# Reading a minibinder's interface with a DUF192 protein

The starting design is a 94-residue minibinder that rests its second and fourth helices against strands and adjoining loops of its target, a DUF192 domain-containing protein from Gammaproteobacteria.

Target sequence: MEIRVLALAMLLLAWQAAGGQNLDRLPQAKGVLAASAGQCVFLDLWLARTREQQLRGLMHVRDVPDAWGMLFVYGREQEIGMWMKNTHVSLDMLFIRADGSIASIATDTRPLSLKTIRSGEPVSRVLELKAGSVKRWGVKPGDRLLSP

Starting design: MKLFNKKKSPEENIEDFIKLAEENLGDPKKAFAFLTRGLSILANFEVKNEELKKLFEKVADKLIEKQKDNEEFVKEVKDLKEKLDIVFELLKQQ

The two are predicted to dock like this:
Amino acid sequence: MEIRVLALAMLLLAWQAAGGQNLDRLPQAKGVLAASAGQCVFLDLWLARTREQQLRGLMHVRDVPDAWGMLFVYGREQEIGMWMKNTHVSLDMLFIRADGSIASIATDTRPLSLKTIRSGEPVSRVLELKAGSVKRWGVKPGDRLLSP
Amino acid sequence: MKLFNKKKSPEENIEDFIKLAEENLGDPKKAFAFLTRGLSILANFEVKNEELKKLFEKVADKLIEKQKDNEEFVKEVKDLKEKLDIVFELLKQQ
């Protein structure tokens, strides 16, 4: 009993560390969201460049701070599908063309949903933000993201 | 949007806002707002003009000197200068 309790505690600690610590291992960069409502929004970005980073995304994340986002960087423009699998926080998703312009926006995504949210046209990047950010900053399709 | 003069280039609009900031150094919140508007246009239209960057920095430095006893405000203007640098660095990476 005591050995099994210790093993379970170690497994729980490992599980929590893996879920809560993946963001610290991602590359980070600055971004600027040029919102038509009048001001640039300066962002800190976690970069998801590899397939593994992109598949994990914001899974198991408990909170996304204001003015932080995850930028999914794909090699070329393509139609992209996103989902909320294992994603417990509601997000705003911005689908971004190679020229940095926002093609489409999905707001207030439903946590844990397996429904595919599609870009609707070829895009090369997806920016995921804390839900409510798009409304708060007045972001619209056609606005631009400056990013690496 | 209303402050953007569509008959002028983005560069001319930015220069106008920087000049307005310089003309309003005695009203630090107003001068800061004008510089912020210039930065927004610079980012939105991806203006890479280094002469405008230098002009922005010159006027921001005048504002810092005029307000040097207001530490919190000076920090805000220094943060705005850092944001200008971020925009130009990102534009080089495009």

The binder's L39, K83, I86 and V87 gather around target F42, while its L90 and L91 meet target L146. Binder S40 and Q94 form hydrogen bonds to the target's backbone, N44 lies against target A34, and E46 makes a salt bridge with target R144.

All structures here are modelled, and every effect on binding is predicted rather than measured. Each mutant is built on and compared with the reference, the best design up to that point.

## L39A

Does L39A disrupt the binder's association with the target? Yes, the predicted association weakens, and the starting design remains the reference.

Leucine and alanine both reach target F42 from helix 2, and several contacts shift elsewhere. Alanine probably covers less of the aromatic ring, leaving a poorer hydrophobic fit.

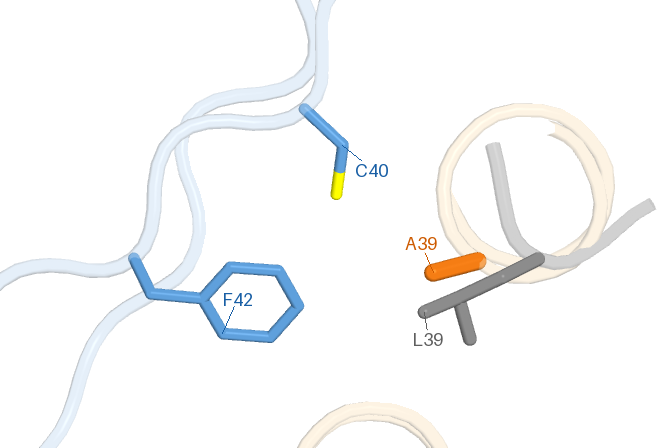
L39A beside target C40 and F42, with the old side chain in gray, the new one in orange and target residues in blue. The close-ups each come from a single predicted structure, whose polar contacts are dashed; a bond that most other predictions lack is treated as absent in the text.

## S40A

Does S40A cost anything in binding? No, it gains predicted binding and becomes the reference.

Serine on helix 2 hydrogen-bonds to the backbone of target G38, whereas alanine only grazes target G38 and C40. Burying a hydroxyl means stripping away its water, and this bond may not repay that cost. Alanine also favors helices, which could help.

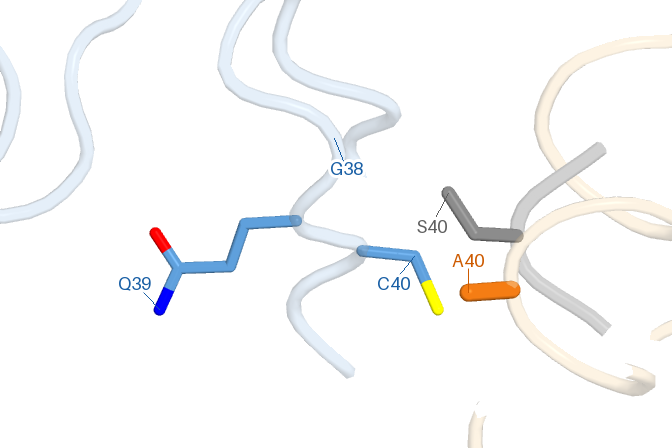
S40A with target G38, Q39 and C40.

## P28G and N44Y

Does the mutant carrying P28G and N44Y enhance binding? Yes, modelled binding improves, and both substitutions are carried forward.

Both sit on helix 2, where position 28 makes no lasting target contact before or after. At position 44, asparagine meets only target A34, while tyrosine extends across target A34, A35 and S36. That broader surface is a plausible source of the gain, although this pair does not separate the two effects.

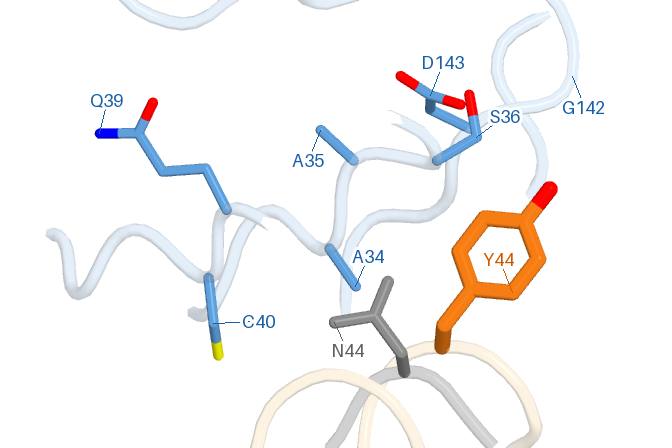
N44Y amid target residues including A34, A35, S36, G142 and D143.

## K83Y

Is K83Y an upgrade over the reference? No, it is a large predicted downgrade and is dropped.

Tyrosine on helix 4 lies against target F42 as lysine does, but binder I86 loses its contact with that ring. A rigid aromatic group may crowd a cluster that accommodates lysine's flexible chain.

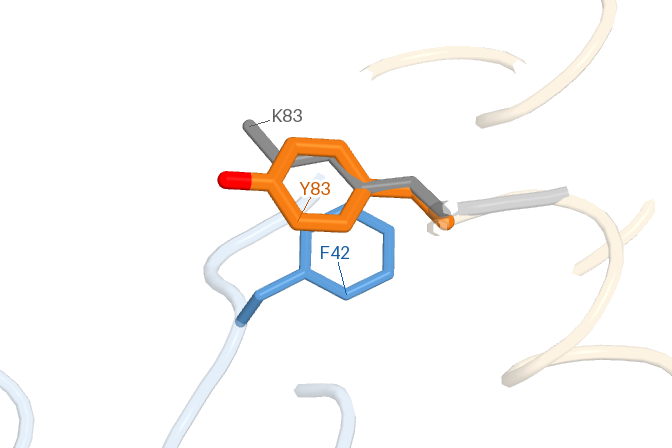
K83Y next to target F42.

## L39Y and L91A

Are L39Y and L91A together expected to raise or lower affinity? They are expected to lower it sharply, so neither is kept.

Tyrosine on helix 2 retains target F42 and adds target C40. On helix 4, alanine scarcely reaches target L146, which leucine rests against, and binder E46 loses that contact too. Crowding at one position, lost hydrophobic cover at the other, or both could be responsible.

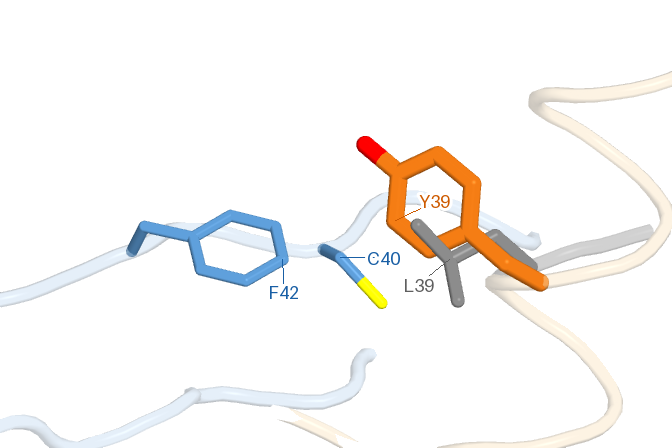
L39Y with target C40 and F42.

## Y44M and L90F

Do Y44M and L90F disrupt association? Yes, severely in the prediction, and the reference stands.

Methionine keeps tyrosine's contacts with target A34, A35 and S36. Phenylalanine on helix 4 keeps leucine's contacts with target K30, G31, L146 and S147 and adds target V32 and P148, but binder L91 comes away from target L146. The new ring may displace its neighbor, or methionine may be a poor substitute for a flat aromatic surface.

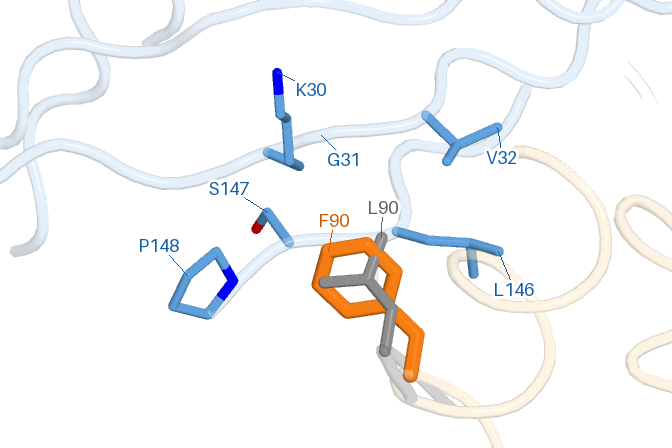
L90F among target K30, G31, V32, L146, S147 and P148.

## E46K

Does E46K carry a binding cost? No, computed binding increases, and this mutant becomes the reference.

This loop residue trades its salt bridge with target R144 for a hydrogen bond to the backbone of target D99, while staying against target L146. Binder Y44 gains a hydrogen bond to the backbone of target G142 and another from its own backbone to target R144. Binder A40 also settles against target C40. Together these contacts appear to outweigh the lost charge pair.

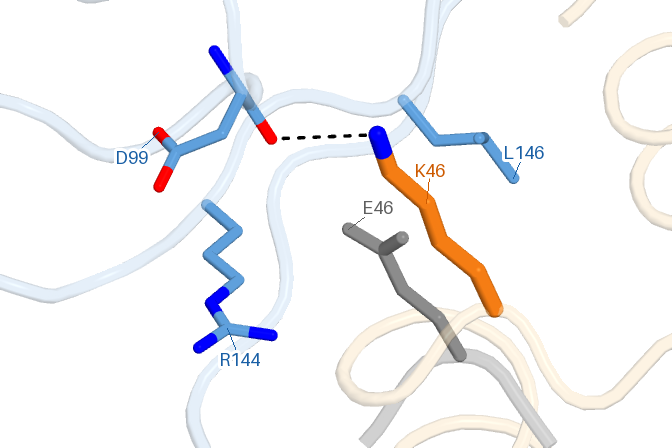
E46K with target D99, R144 and L146.

## A43I and L91Y

Does combining A43I with L91Y enhance binding? No, predicted binding falls steeply, and both are discarded.

Binder A43 on helix 2 only brushes target V32, A34 and L146, whereas isoleucine presses against target V32, C40 and F42. Tyrosine keeps leucine's contact with target L146. Meanwhile binder L39 loses target F42, A40 loses target G38 and Q39, and K46 approaches the similarly charged target R144. Added bulk may shift helix 2, though neither substitution can be blamed alone.

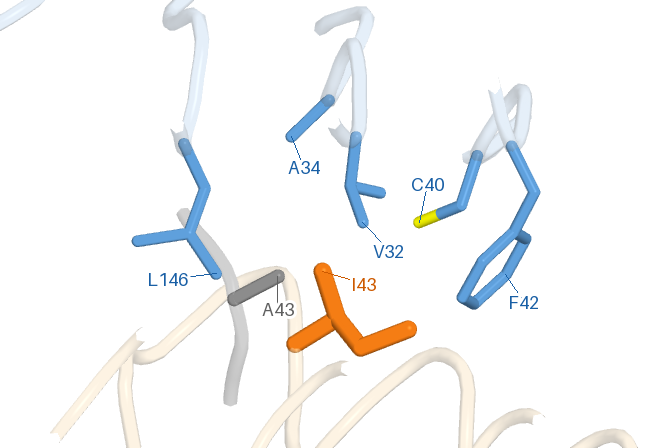
A43I surrounded by target V32, A34, C40, F42 and L146.

## R37Y

Is R37Y an upgrade for binding? No, it is a predicted sideways move, and the reference keeps arginine.

Arginine on helix 2 lies against target G38 and hydrogen-bonds to the backbone of target A37. Tyrosine keeps only the first contact, and binder Y44 loses its bond to target G142. New contacts may compensate, as binder F4 meets target S36 and binder A43 closes on target V32 and L146.

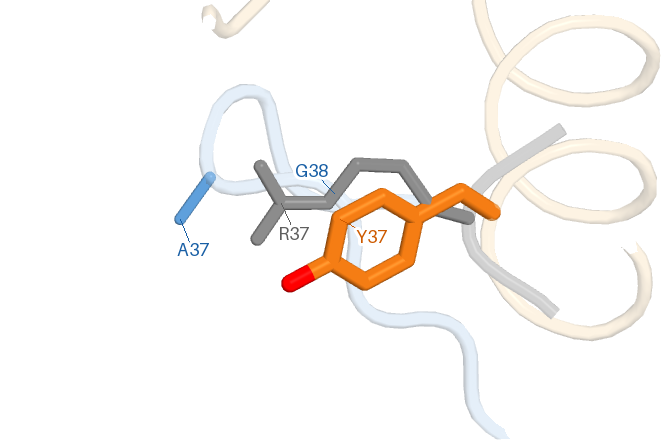
R37Y beside target A37 and G38.

## A40I

Is A40I expected to enhance or reduce affinity? A large reduction is expected, so alanine stays.

Both side chains contact target G38, Q39 and C40, but with isoleucine, binder Y44 loses its bond to target G142 and binder L90 leaves target P148. A branched side chain in this close approach probably props the surfaces apart.

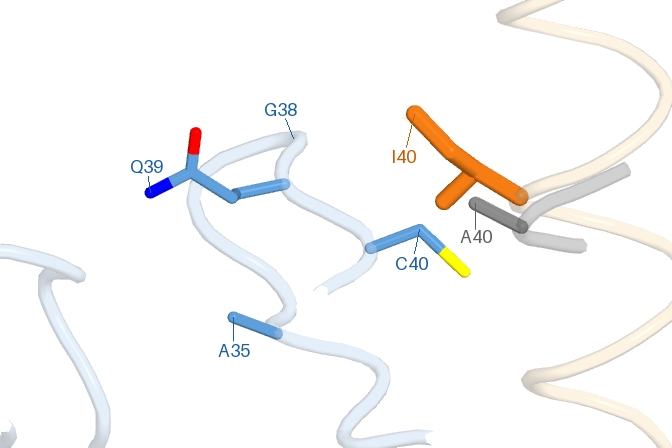
A40I with target A35, G38, Q39 and C40.

## K46T

Does K46T disrupt association? Yes, modelled association is weaker, and lysine is retained.

Threonine lacks lysine's hydrogen bond to target D99 and only skims target R144 and L146. The bond from binder Y44 to target G142 also disappears. Threonine seems too short to support this network from the loop.

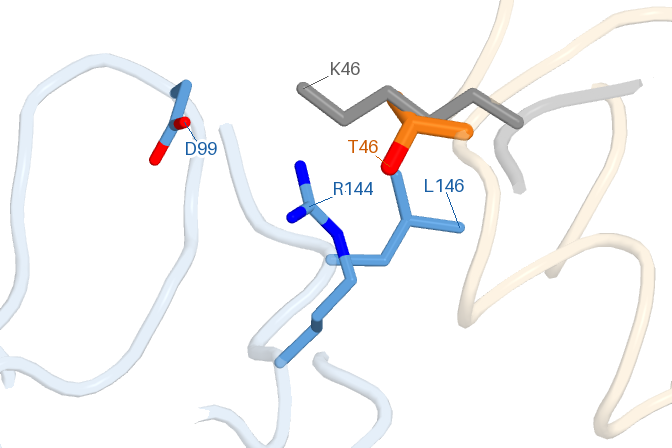
K46T near target D99, R144 and L146.

## R37T

Does R37T cost any binding? Yes, a loss is predicted, and the reference is unchanged.

Threonine keeps neither of arginine's contacts with target A37 and G38, and binder A40 loses target C40. The short side chain probably cannot span the gap.

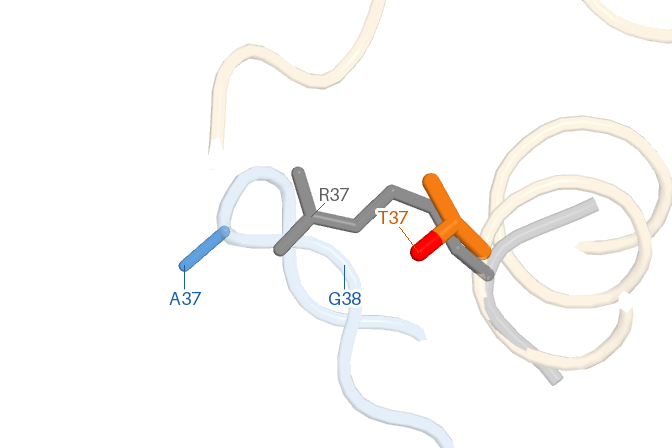
R37T with target A37 and G38.

## A43F

Does the A43F mutant enhance binding? No, it greatly reduces computed binding and is set aside.

Where alanine makes only glancing contact, phenylalanine meets target V32, L33, A34, C40 and L146. Yet binder L39 loses target F42, A40 loses target Q39 and C40, and K46 nears the positive charge of target R144. The resemblance to the mutant containing A43I suggests that bulk here gains contacts by dislodging its neighbors.

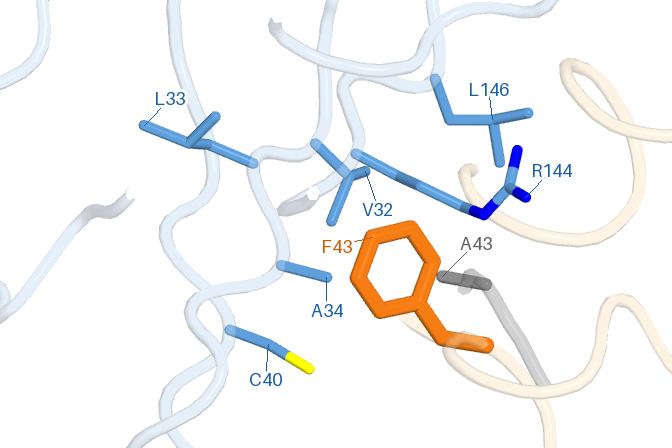
A43F among target V32, L33, A34, C40, R144 and L146.

## Y44A

Is Y44A an upgrade on the reference? No, it is a major downgrade in predicted binding, so tyrosine remains.

Binder Y44 covers target A34, A35, S36, D143 and R144, with hydrogen bonds to target G142 and R144. Alanine merely grazes target A34 and R144, and binder A40 loses target G38 and Q39. This single substitution supports the idea that tyrosine anchors the binder by bridging two stretches of the target chain.

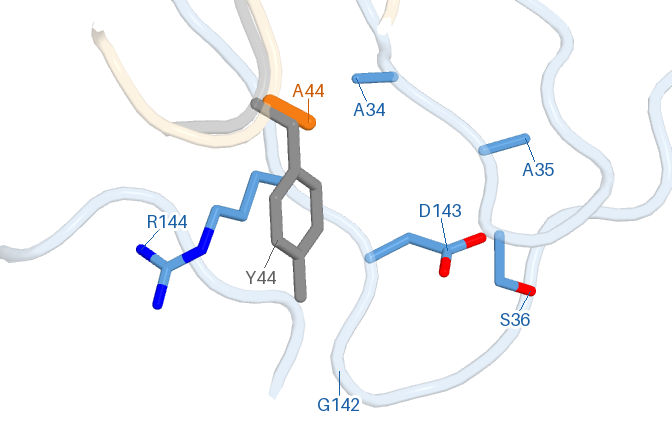
Y44A with target A34, A35, S36, G142, D143 and R144.

## I86L

Should I86L raise or lower affinity? It is expected to lower it and is not adopted.

Either isomer on helix 4 contacts target K30 and F42. With leucine, however, binder L90 loses target K30, A40 loses target C40, and Y44 loses its bond to target G142. Moving the side chain's branch point may alter how the whole binder sits.

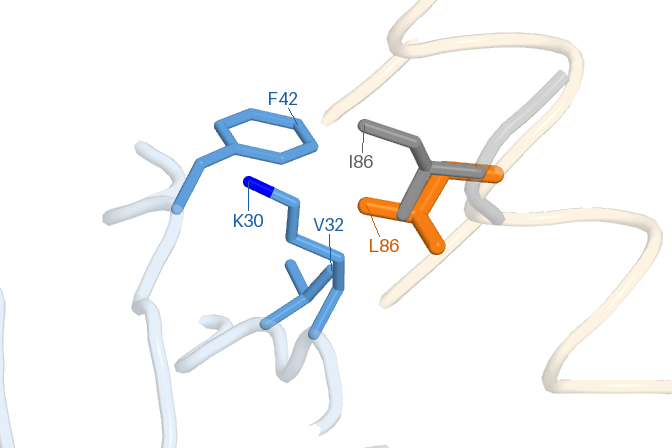
I86L beside target K30, V32 and F42.

## R37S

Does R37S disturb association with the target? Yes, predicted association declines, and the reference holds.

Serine gives up arginine's contacts with target A37 and G38, and binder A40 parts from target C40. As with threonine, insufficient reach is a likely contributor.

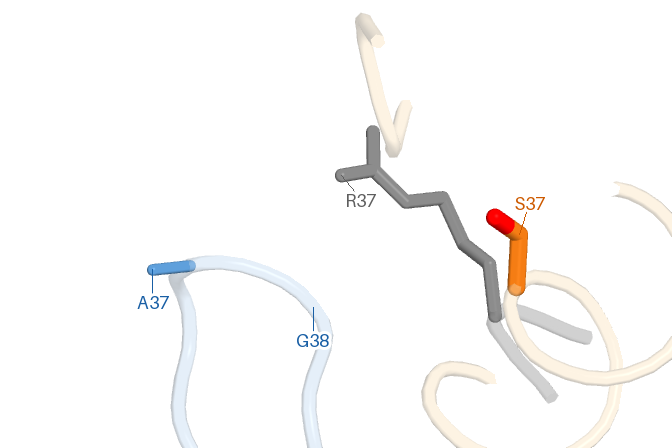
R37S near target A37 and G38.

## R37M

Is there a binding cost to R37M? Yes, modelled binding drops, and arginine is kept.

Methionine reaches target G38 but cannot make arginine's hydrogen bond to target A37. Tyrosine loses that bond without a net penalty, so the bond alone does not explain the result. Methionine, serine and threonine all cost binder A40 its contact with target C40, while tyrosine preserves it, which may account for the difference.

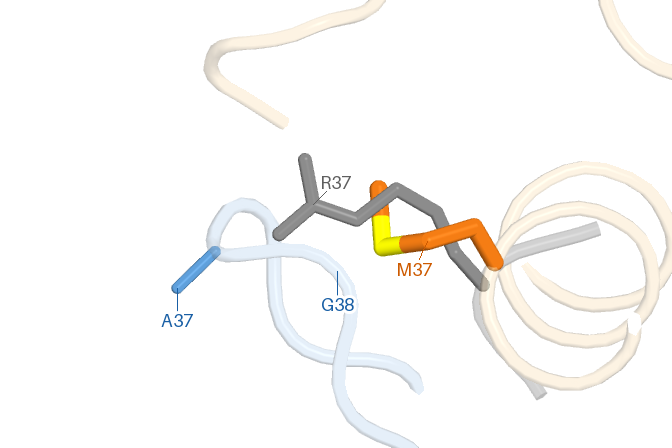
R37M alongside target A37 and G38.

## F45V

Does the F45V mutant enhance binding? No, it reduces predicted binding, and phenylalanine stays.

Both residues make only slight contact with target R144 from helix 2, so the interface contacts do not explain the loss.

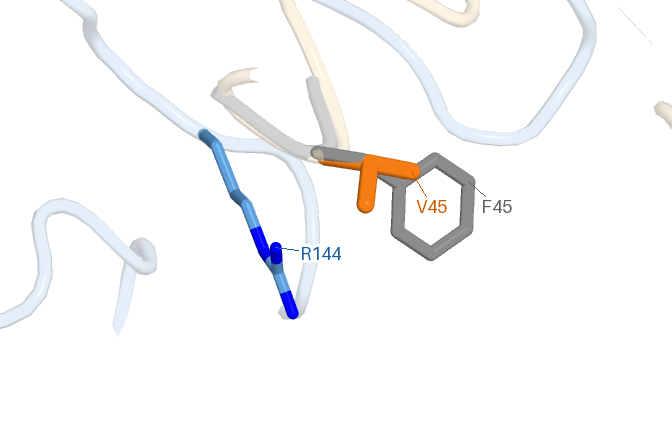
F45V next to target R144.

## The final design

The best design overall carries P28G, S40A, N44Y and E46K. It is predicted to bind far better than the starting design, and its interface is modelled with confidence.

Final sequence: MKLFNKKKSPEENIEDFIKLAEENLGDGKKAFAFLTRGLAILAYFKVKNEELKKLFEKVADKLIEKQKDNEEFVKEVKDLKEKLDIVFELLKQQ

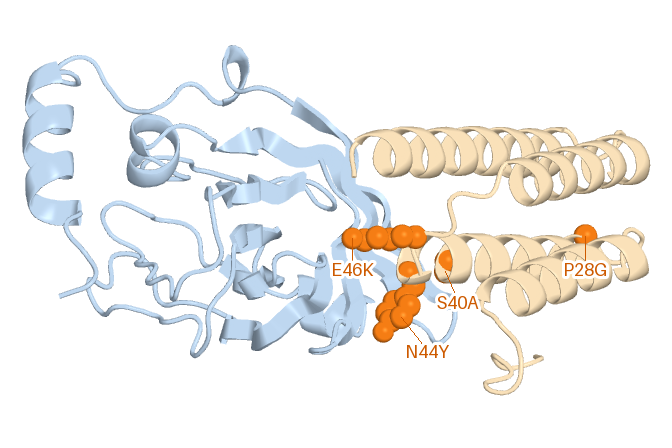
The final complex, with the target in pale blue, the binder in pale orange and the side chains that differ from the start as orange spheres.

## What this target wants from a binder

The predictions favor a binder with tyrosine at position 44, spanning the target's A34–S36 and G142–R144 stretches, and lysine at 46, reaching the backbone of target D99. They favor small alanines at binder positions 40 and 43, where helix 2 appears to need a close approach. Arginine or tyrosine suits binder position 37, and phenylalanine is preferred to valine at 45.

The favored design also keeps its original packing, with binder L39, K83, I86 and V87 around target F42, and binder L90 and L91 against target L146. Binder Q94 adds a hydrogen bond to the backbone of target S147. Binder V87 and Q94 are never varied, and L90 and L91 change only in double mutants, so their individual needs are less certain.

The predictions argue against bulk at binder positions 40 and 43, tyrosine at 83, leucine at 86, methionine at 37, and short side chains at 37, 39, 44 or 46. Extra contacts at one position tend to be favored only when the neighboring contacts survive.